User: Here is the target, a STAS domain-containing protein from Rhodobacterales: MSDSYRLPARLDLPAAEPLAQALRGRLGANMTLDGSDVTHLGALCLQVLLSAARTVRHAGHDFALVNASDRLTEQLASLGFTPDRLSGGAE
And here is the starting nanobody: EVQLVESGGGLVQTGGSLRLSCTASGSISSFLLIGWYRQVPGTQYELVAGILSGGNTIYEDSVKGRFTISRDNAKNTLYLQMNSLKPEDTGMYYCAGILMSTLSISWGQGTQVTVSS

Structure prediction before any mutation:
């Protein structure tokens, strides 16, 4: 049914390995991440998200980041990204 | 697995310069993003500078214009040139990246940078 994964509030350095482990098990299907709870995004967790997006698309599936909180959007912007660039939603 | 080893840290006076090196046991172009992180005392680690596999760079706002990240693919080495150092730049600096194909995280052991007034 829904394969949405709700991201934890703090995606800081200690969260990077648990996040990678959680996403590693989902790389064989469409991946939709819910960013509504996120209050902090560190660059290593961003690397995890970027790597997952690329891997999922290489396998022929879709990747999307949905419901990005304002805080998450601000943190992505400080690292040079937008939710759309992660989601690959451009036509 | 790819191992990362940092060097180049040390004690320097305000206004001084250091060059950090991070040598990989495999190709550094295998990382989607590889970069330098520092630990802010009592808080979280933050990205200082990163370089994407396509060559684009990312810098924390507080270091823009003072720090330059670069890589030498032939030597499998990532560099951070740190100029105009300030006491607030003091911290442990780590090289880290995630392999594109496996989501495996690689960390270095860290190198200490101390900037005295």
């Amino acid at each position: 049914m829904s394969d949405s994964y709700r991201l934890p509030a703090r995606l800081d350095l200690p969260a990077a390995e648990p996040l990678a482990q959680a996403l590693r098990g989902r790389l064989g299907a469409n991946m939709t991440l819910d960013g509504s709870d996120v209050t902090h995004l560190g660059a290593l967790c961003l690397q995890v998200l970027l790597s997952a997006a690329r891997t999922v698309r290489h396998a022929g599936h879709d990747f999307a980041l949905v419901n990005a909180s304002d805080r998450l959007t601000e943190q992505l912007a400080s690292l040079g990204f937008t939710p759309d660039r992660l989601s690959g939603g451009a036509e | 697995e790819v191992q990362l080893v940092e060097s180049g840290g040390g004690l320097v006076q305000t206004g001084g310069s250091l060059r950090l090196s991070c040598t990989a046991s495999g190709s550094i172009s295998s990382f989607l993003l590889i970069g330098w992180y520092r630990q802010v005392p009592g808080t979280q680690y933050e990205l200082v500078a990163g370089i994407l596999s396509g060559g684009n760079t990312i810098y924390e706002d507080s270091v823009k214009g003072r720090f330059t990240i670069s890589r030498d693919n032939a030597k499998n080495t990532l560099y951070l040139q740190m100029n105009s150092l300030k006491p607030e730049d003091t911290g442990m600096y780590y090289c880290a990246g995630i392999l594109m194909s496996t989501l495996s995280i690689s960390w270095g052991q860290g190198t200490q940078v101390t900037v005295s007034s």
Where is the site?

Advisor: Numbering sequentially along each chain, it covers helical stretches within target residues 13–27 and 43–55, plus L79 and nearby loops. Every structure and binding verdict here comes from modelling, not measurement. The starting nanobody, our first baseline, has no reliable pose.

User: What happens with L32Y, L52I and L99Y in the binder?

Advisor: Predicted binding is essentially unchanged, so the baseline stays. These mutations, one per CDR, leave the pose uncertain, with no contacts to interpret.

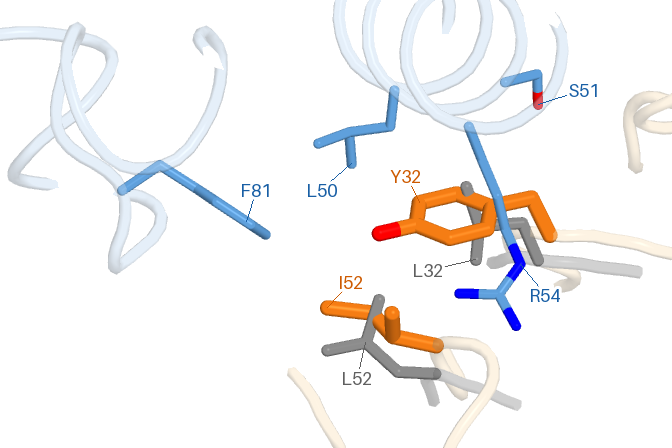
Binder L32Y and L52I near target L50, S51, R54 and F81, with old side chains gray, new ones orange and target residues blue. Only one of the repeated predictions is pictured each time, with dashes for its possible hydrogen bonds; some don't hold up in repeat predictions, and the text doesn't count them.

User: And I58Y, I98V and S104D?

Advisor: This mutant is a better predicted binder and becomes the baseline. A pose emerges: in CDR3, D104 forms a salt bridge with target R24 and V98 lies against target Q47, V48 and S51, while Y58 in CDR2 meets target L79. The charge pair plausibly helps, but no mutation is isolated.

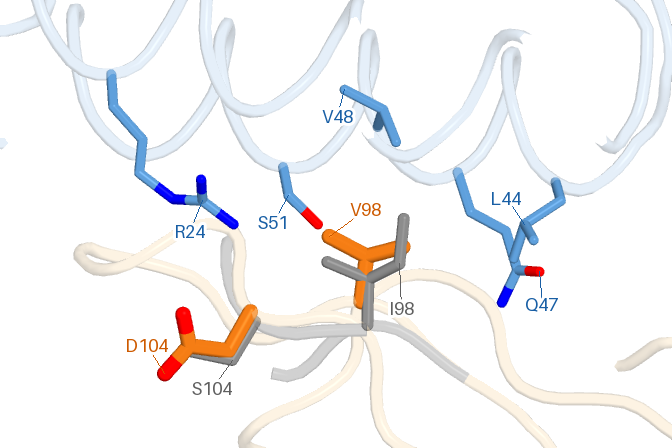
I98V and S104D with target R24, Q47, V48 and S51.

User: What about L52V with L103W?

Advisor: It scores far below the baseline and is dropped. Binder L52 touches target F81, and L103 nestles among target A20, L23, R24, L27, S51 and A52. The mutant has no dependable pose, perhaps because valine is too short or tryptophan too bulky.

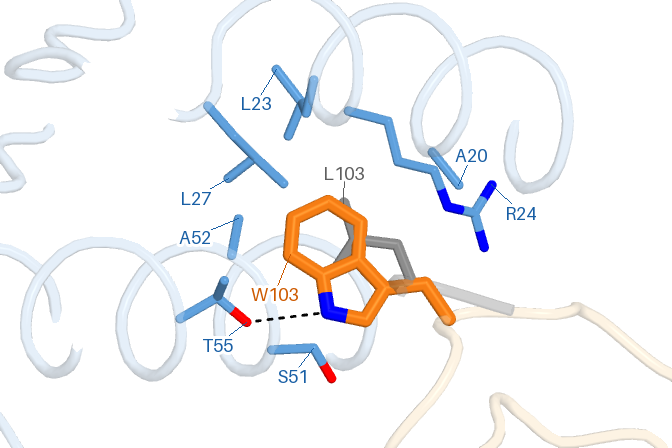
L103W among target A20, L23, L27 and A52.

User: G97Y and L99R, both in CDR3?

Advisor: The mutant scores level with the baseline and is not kept. Old and new residues alike only graze target Q47 and S51, respectively, which may explain the tolerance.

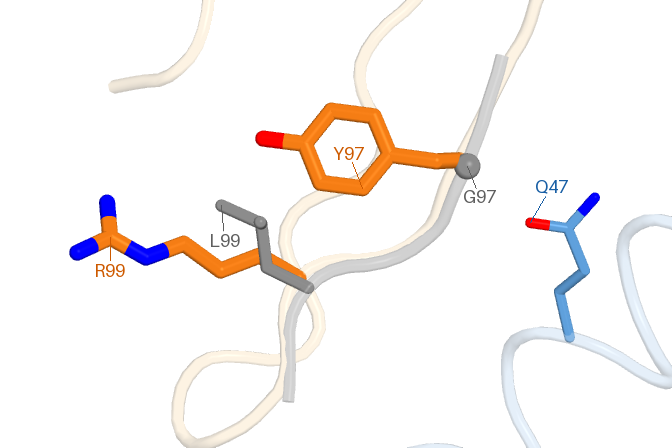
G97Y and L99R with target Q47.

User: How do L32I and G54N fare?

Advisor: The modelled interface improves, and both are carried forward. In CDR1, I32 rests on target L50 and R54 just as leucine does, and binder position 54 makes no stable contact either way. These contacts leave the gain unexplained.

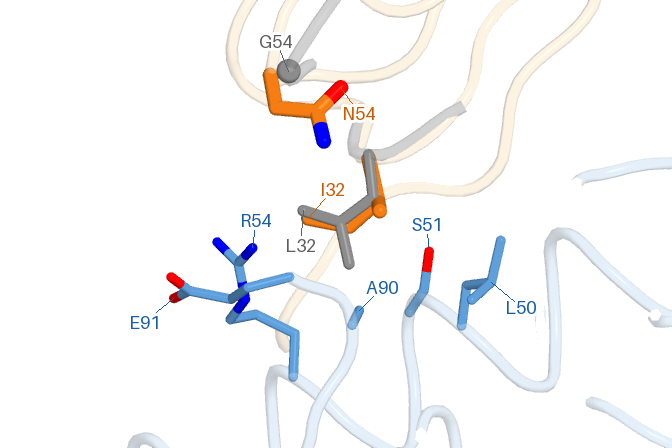
L32I and G54N near target L50, R54 and E91.

User: Y58I with S101F?

Advisor: This pair is more likely to bind, by the model, and sets a new baseline. Binder I58 keeps target L79 but gives up tyrosine's contact with S78. F101 retains serine's backbone hydrogen bond to target T55 and adds packing against H58. Either mutation could be responsible.

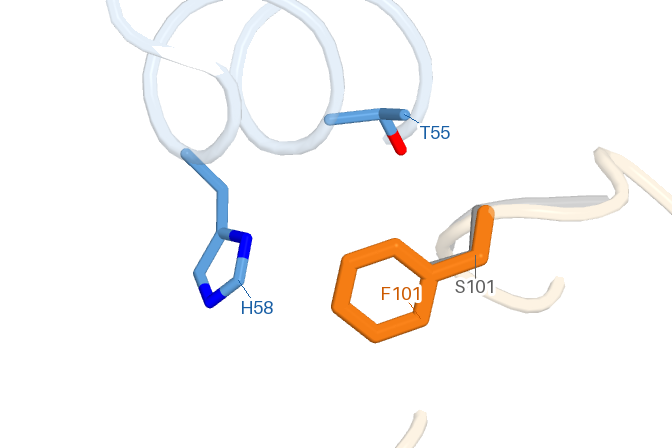
S101F beside target T55 and H58.

User: I32L and N54K?

Advisor: The result is a poorer predicted binder, so neither stays. Position 32 still meets target L50 and R54. Where binder N54 skims target A90 and E91, lysine forms a salt bridge with E91 but also approaches target R85. Repulsion may outweigh the attraction, though I32L could contribute.

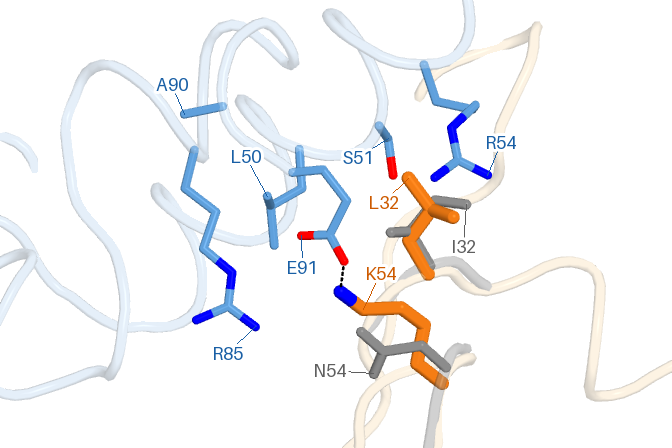
I32L and N54K with target L50, R54, R85 and E91.

User: What do I58L and A96Y do?

Advisor: The modelled interface deteriorates sharply, and the baseline holds. Position 58 keeps touching target L79. At the base of CDR3, A96 has a backbone hydrogen bond to target Q47, which tyrosine replaces with packing against L44 and Q47. The ring may crowd this spot.

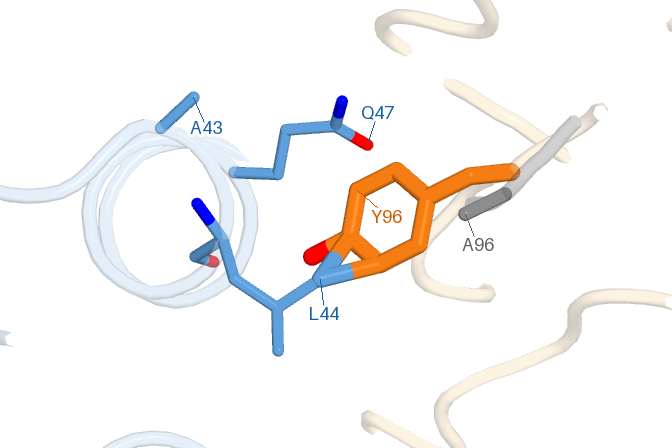
A96Y beside target A43, L44 and Q47.

User: V98I alone?

Advisor: It scores above the baseline and takes its place. The restored isoleucine keeps target V48 and S51 but loses valine's Q47 contact and backbone bond to S51. Binder I34 and I51 gain contacts with target Q47 as L33 loses its own, and framework Y37 reaches target L13. The extra carbon seems to reseat the nanobody favorably.

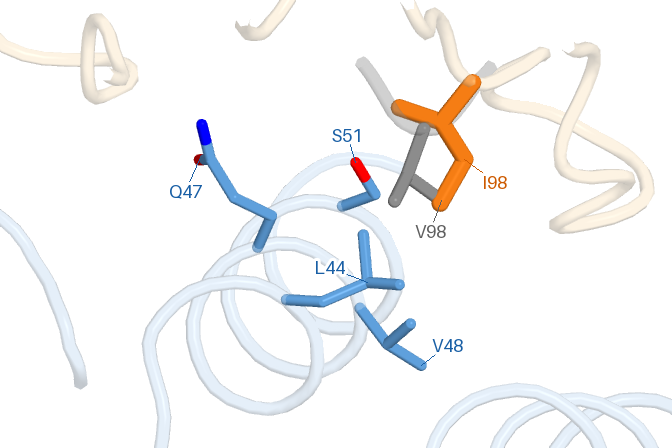
V98I with target L44, Q47, V48 and S51.

User: F101S together with T102N?

Advisor: Binding becomes more likely, by the model, and both are adopted. Serine gives up the packing on target H58, so that contact appears dispensable. N102 keeps threonine's backbone hydrogen bond to target R24 and also lies against that residue, while binder M100 gains target S51. Closer engagement of R24 may help, although binder L103 loses its own bond to it.

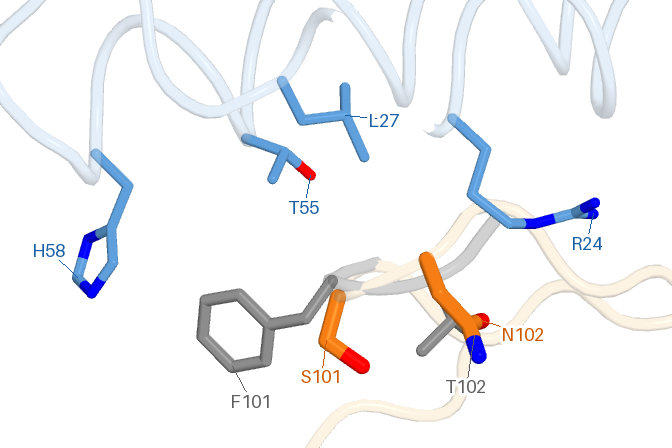
F101S and T102N near target R24, L27, T55 and H58.

User: I34W and S101D?

Advisor: This is a much poorer predicted binder and is discarded. Position 101 only brushes target L27 and T55 either way. In CDR1, W34 adds packing on target L44 but loses isoleucine's backbone bond to target Q47, and binder I51 and L52 lose their Q47 contacts too. Bulk probably disturbs that network.

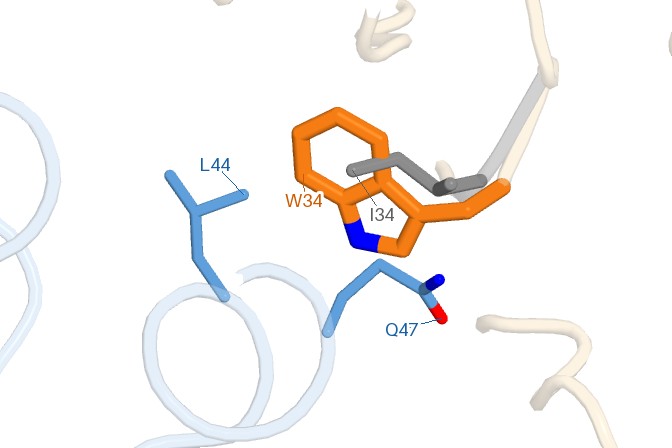
I34W beside target L44 and Q47.

User: L103G by itself?

Advisor: The mutant falls far below the baseline in score and is set aside. Leucine fills a mostly hydrophobic pocket of target A20, L23, L27, S51 and A52. With glycine no reliable pose remains, suggesting that this side chain is an anchor.

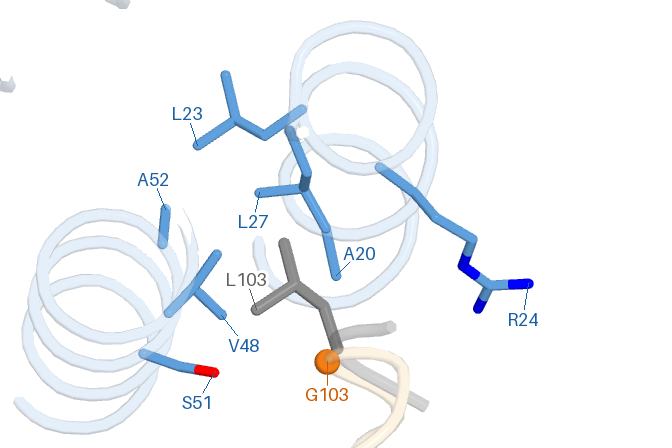
L103G among target A20, L23, L27, S51 and A52.

User: S53G, in CDR2?

Advisor: It is less likely to bind, by the model, so serine stays. Both residues touch the target only lightly, around Q47, L50 and F81. The contacts explain little, though glycine may loosen the loop.

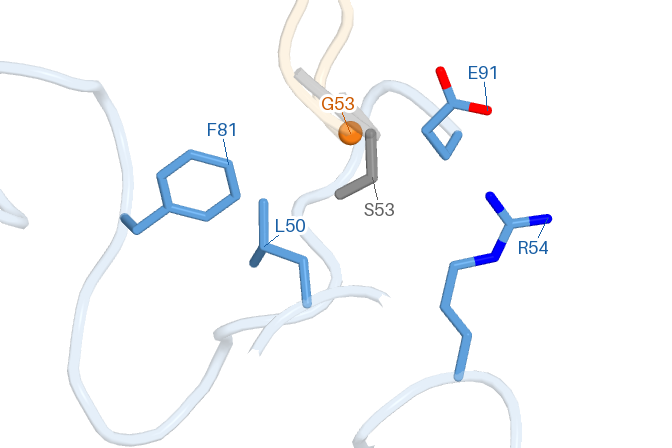
S53G near target L50, R54, F81 and E91.

User: And I105S, in CDR3?

Advisor: The modelled interface deteriorates badly, leaving the baseline in place. Isoleucine covers target A16, whereas the serine mutant cannot be placed with confidence. A small polar group presumably cannot replace that hydrophobic contact.

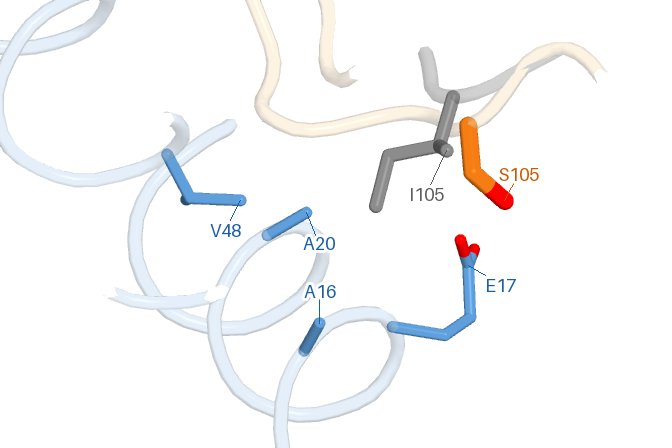
I105S overlaid on the baseline pose, near target A16, E17, A20 and V48.

User: L52F, M100I and S101R?

Advisor: The trio scores far below the baseline and is rejected. Binder L52 fits among target L46, Q47, L50, L79 and F81, M100 lies on target S51 and R54, and S101 is peripheral. The pose becomes uncertain. Phenylalanine may overfill the pocket, but any of the three could matter.

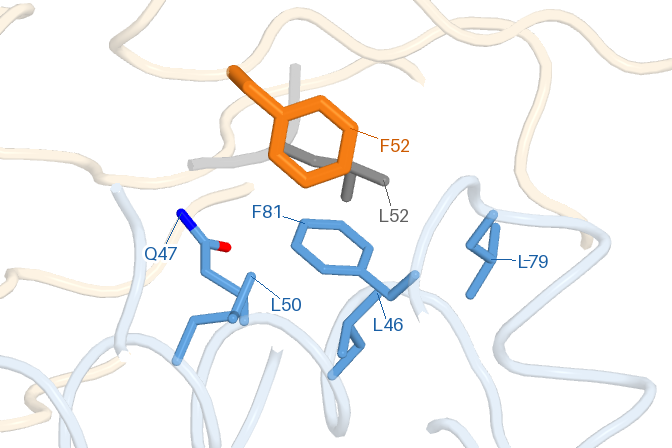
L52F among target L46, Q47, L50, L79 and F81.

User: I58F with L103Y?

Advisor: By the model, it is far less likely to bind, and the baseline stands. Binder I58 touches target A43 and L103 occupies its pocket, but the mutant has no trustworthy pose. As with tryptophan at 103, the ring may be too large, though neither is tried alone.

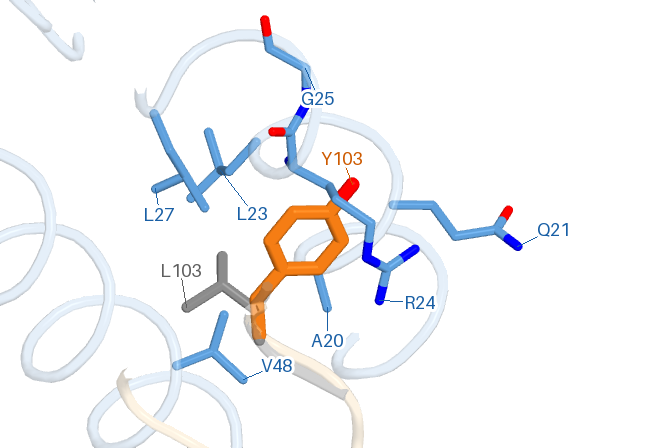
L103Y overlaid on the baseline pose, near target A20, L23, R24 and L27.

User: L52F paired with I105L?

Advisor: Neither is kept, as this is a far poorer predicted binder. Without a settled pose, L52's pocket contacts and I105's contact with target A16 have no clear replacements. Phenylalanine is again suspect, but the different branching of leucine at 105 could also hurt.

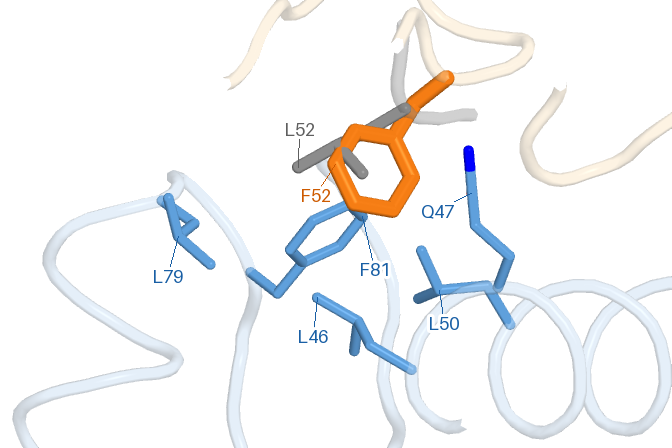
L52F overlaid on the baseline pose, among target L46, L50, L79 and F81.

User: S53E and I98T?

Advisor: The modelled interface deteriorates greatly, so the baseline remains. E53 turns light contacts into a salt bridge with target R54. T98 keeps touching target V48 and hydrogen-bonds to Q47 and S51, but binder I34 and I51 lose their backbone bonds to Q47. This partly reverses the rearrangement seen with V98I, suggesting that new polar contacts do not make up for poorer seating.

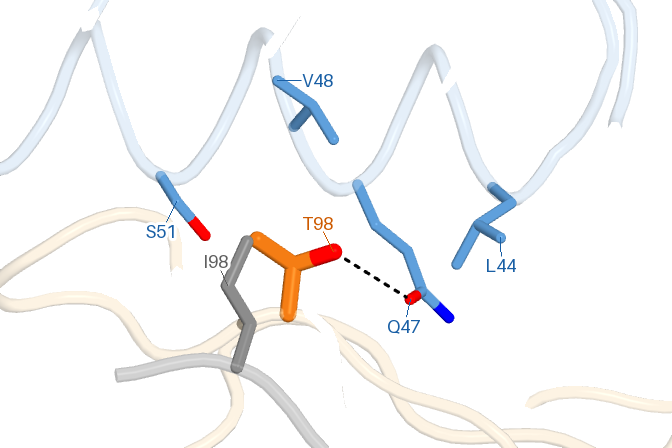
I98T with target L44, Q47, V48 and S51.

User: Which design is best overall?

Advisor: The baseline established by F101S and T102N: EVQLVESGGGLVQTGGSLRLSCTASGSISSFILIGWYRQVPGTQYELVAGILSNGNTIYEDSVKGRFTISRDNAKNTLYLQMNSLKPEDTGMYYCAGILMSNLDISWGQGTQVTVSS
It is a far better predicted binder than the start, with a confident modelled interface. Its net mutations are L32I, G54N, T102N and S104D.

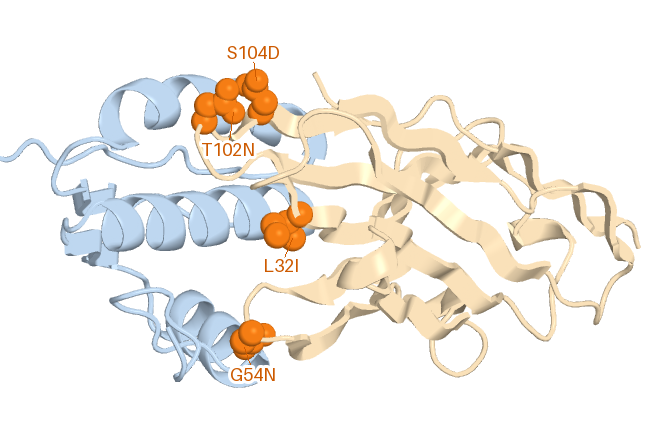
The whole final complex, target pale blue and binder pale orange, with side chains that differ from the start as orange spheres.

User: What does this target want from a binder?

Advisor: The predictions favor medium-sized aliphatic side chains at the core: binder L103 between the target's helices, I105 on target A16, I98 on target V48 and S51, and L52 in the pocket by target L79 and F81. Single mutations support the first three, while the case for L52 rests on combinations. Framework Y37, Y45 and W107 add cover over target L13 and L44.

Around that core, they favor binder D104 and N102 at target R24, backbone bonds from binder I34 and I51 to target Q47, and neutral N54 and N56 bonding to the target backbone around L79.

They disfavor glycine at binder 53 or 103 and serine at 105. On the less certain evidence of combined mutations, avoid aromatic rings at 34, 52, 96 and 103, threonine at 98, and charges at 53 or 54, even when these form a salt bridge.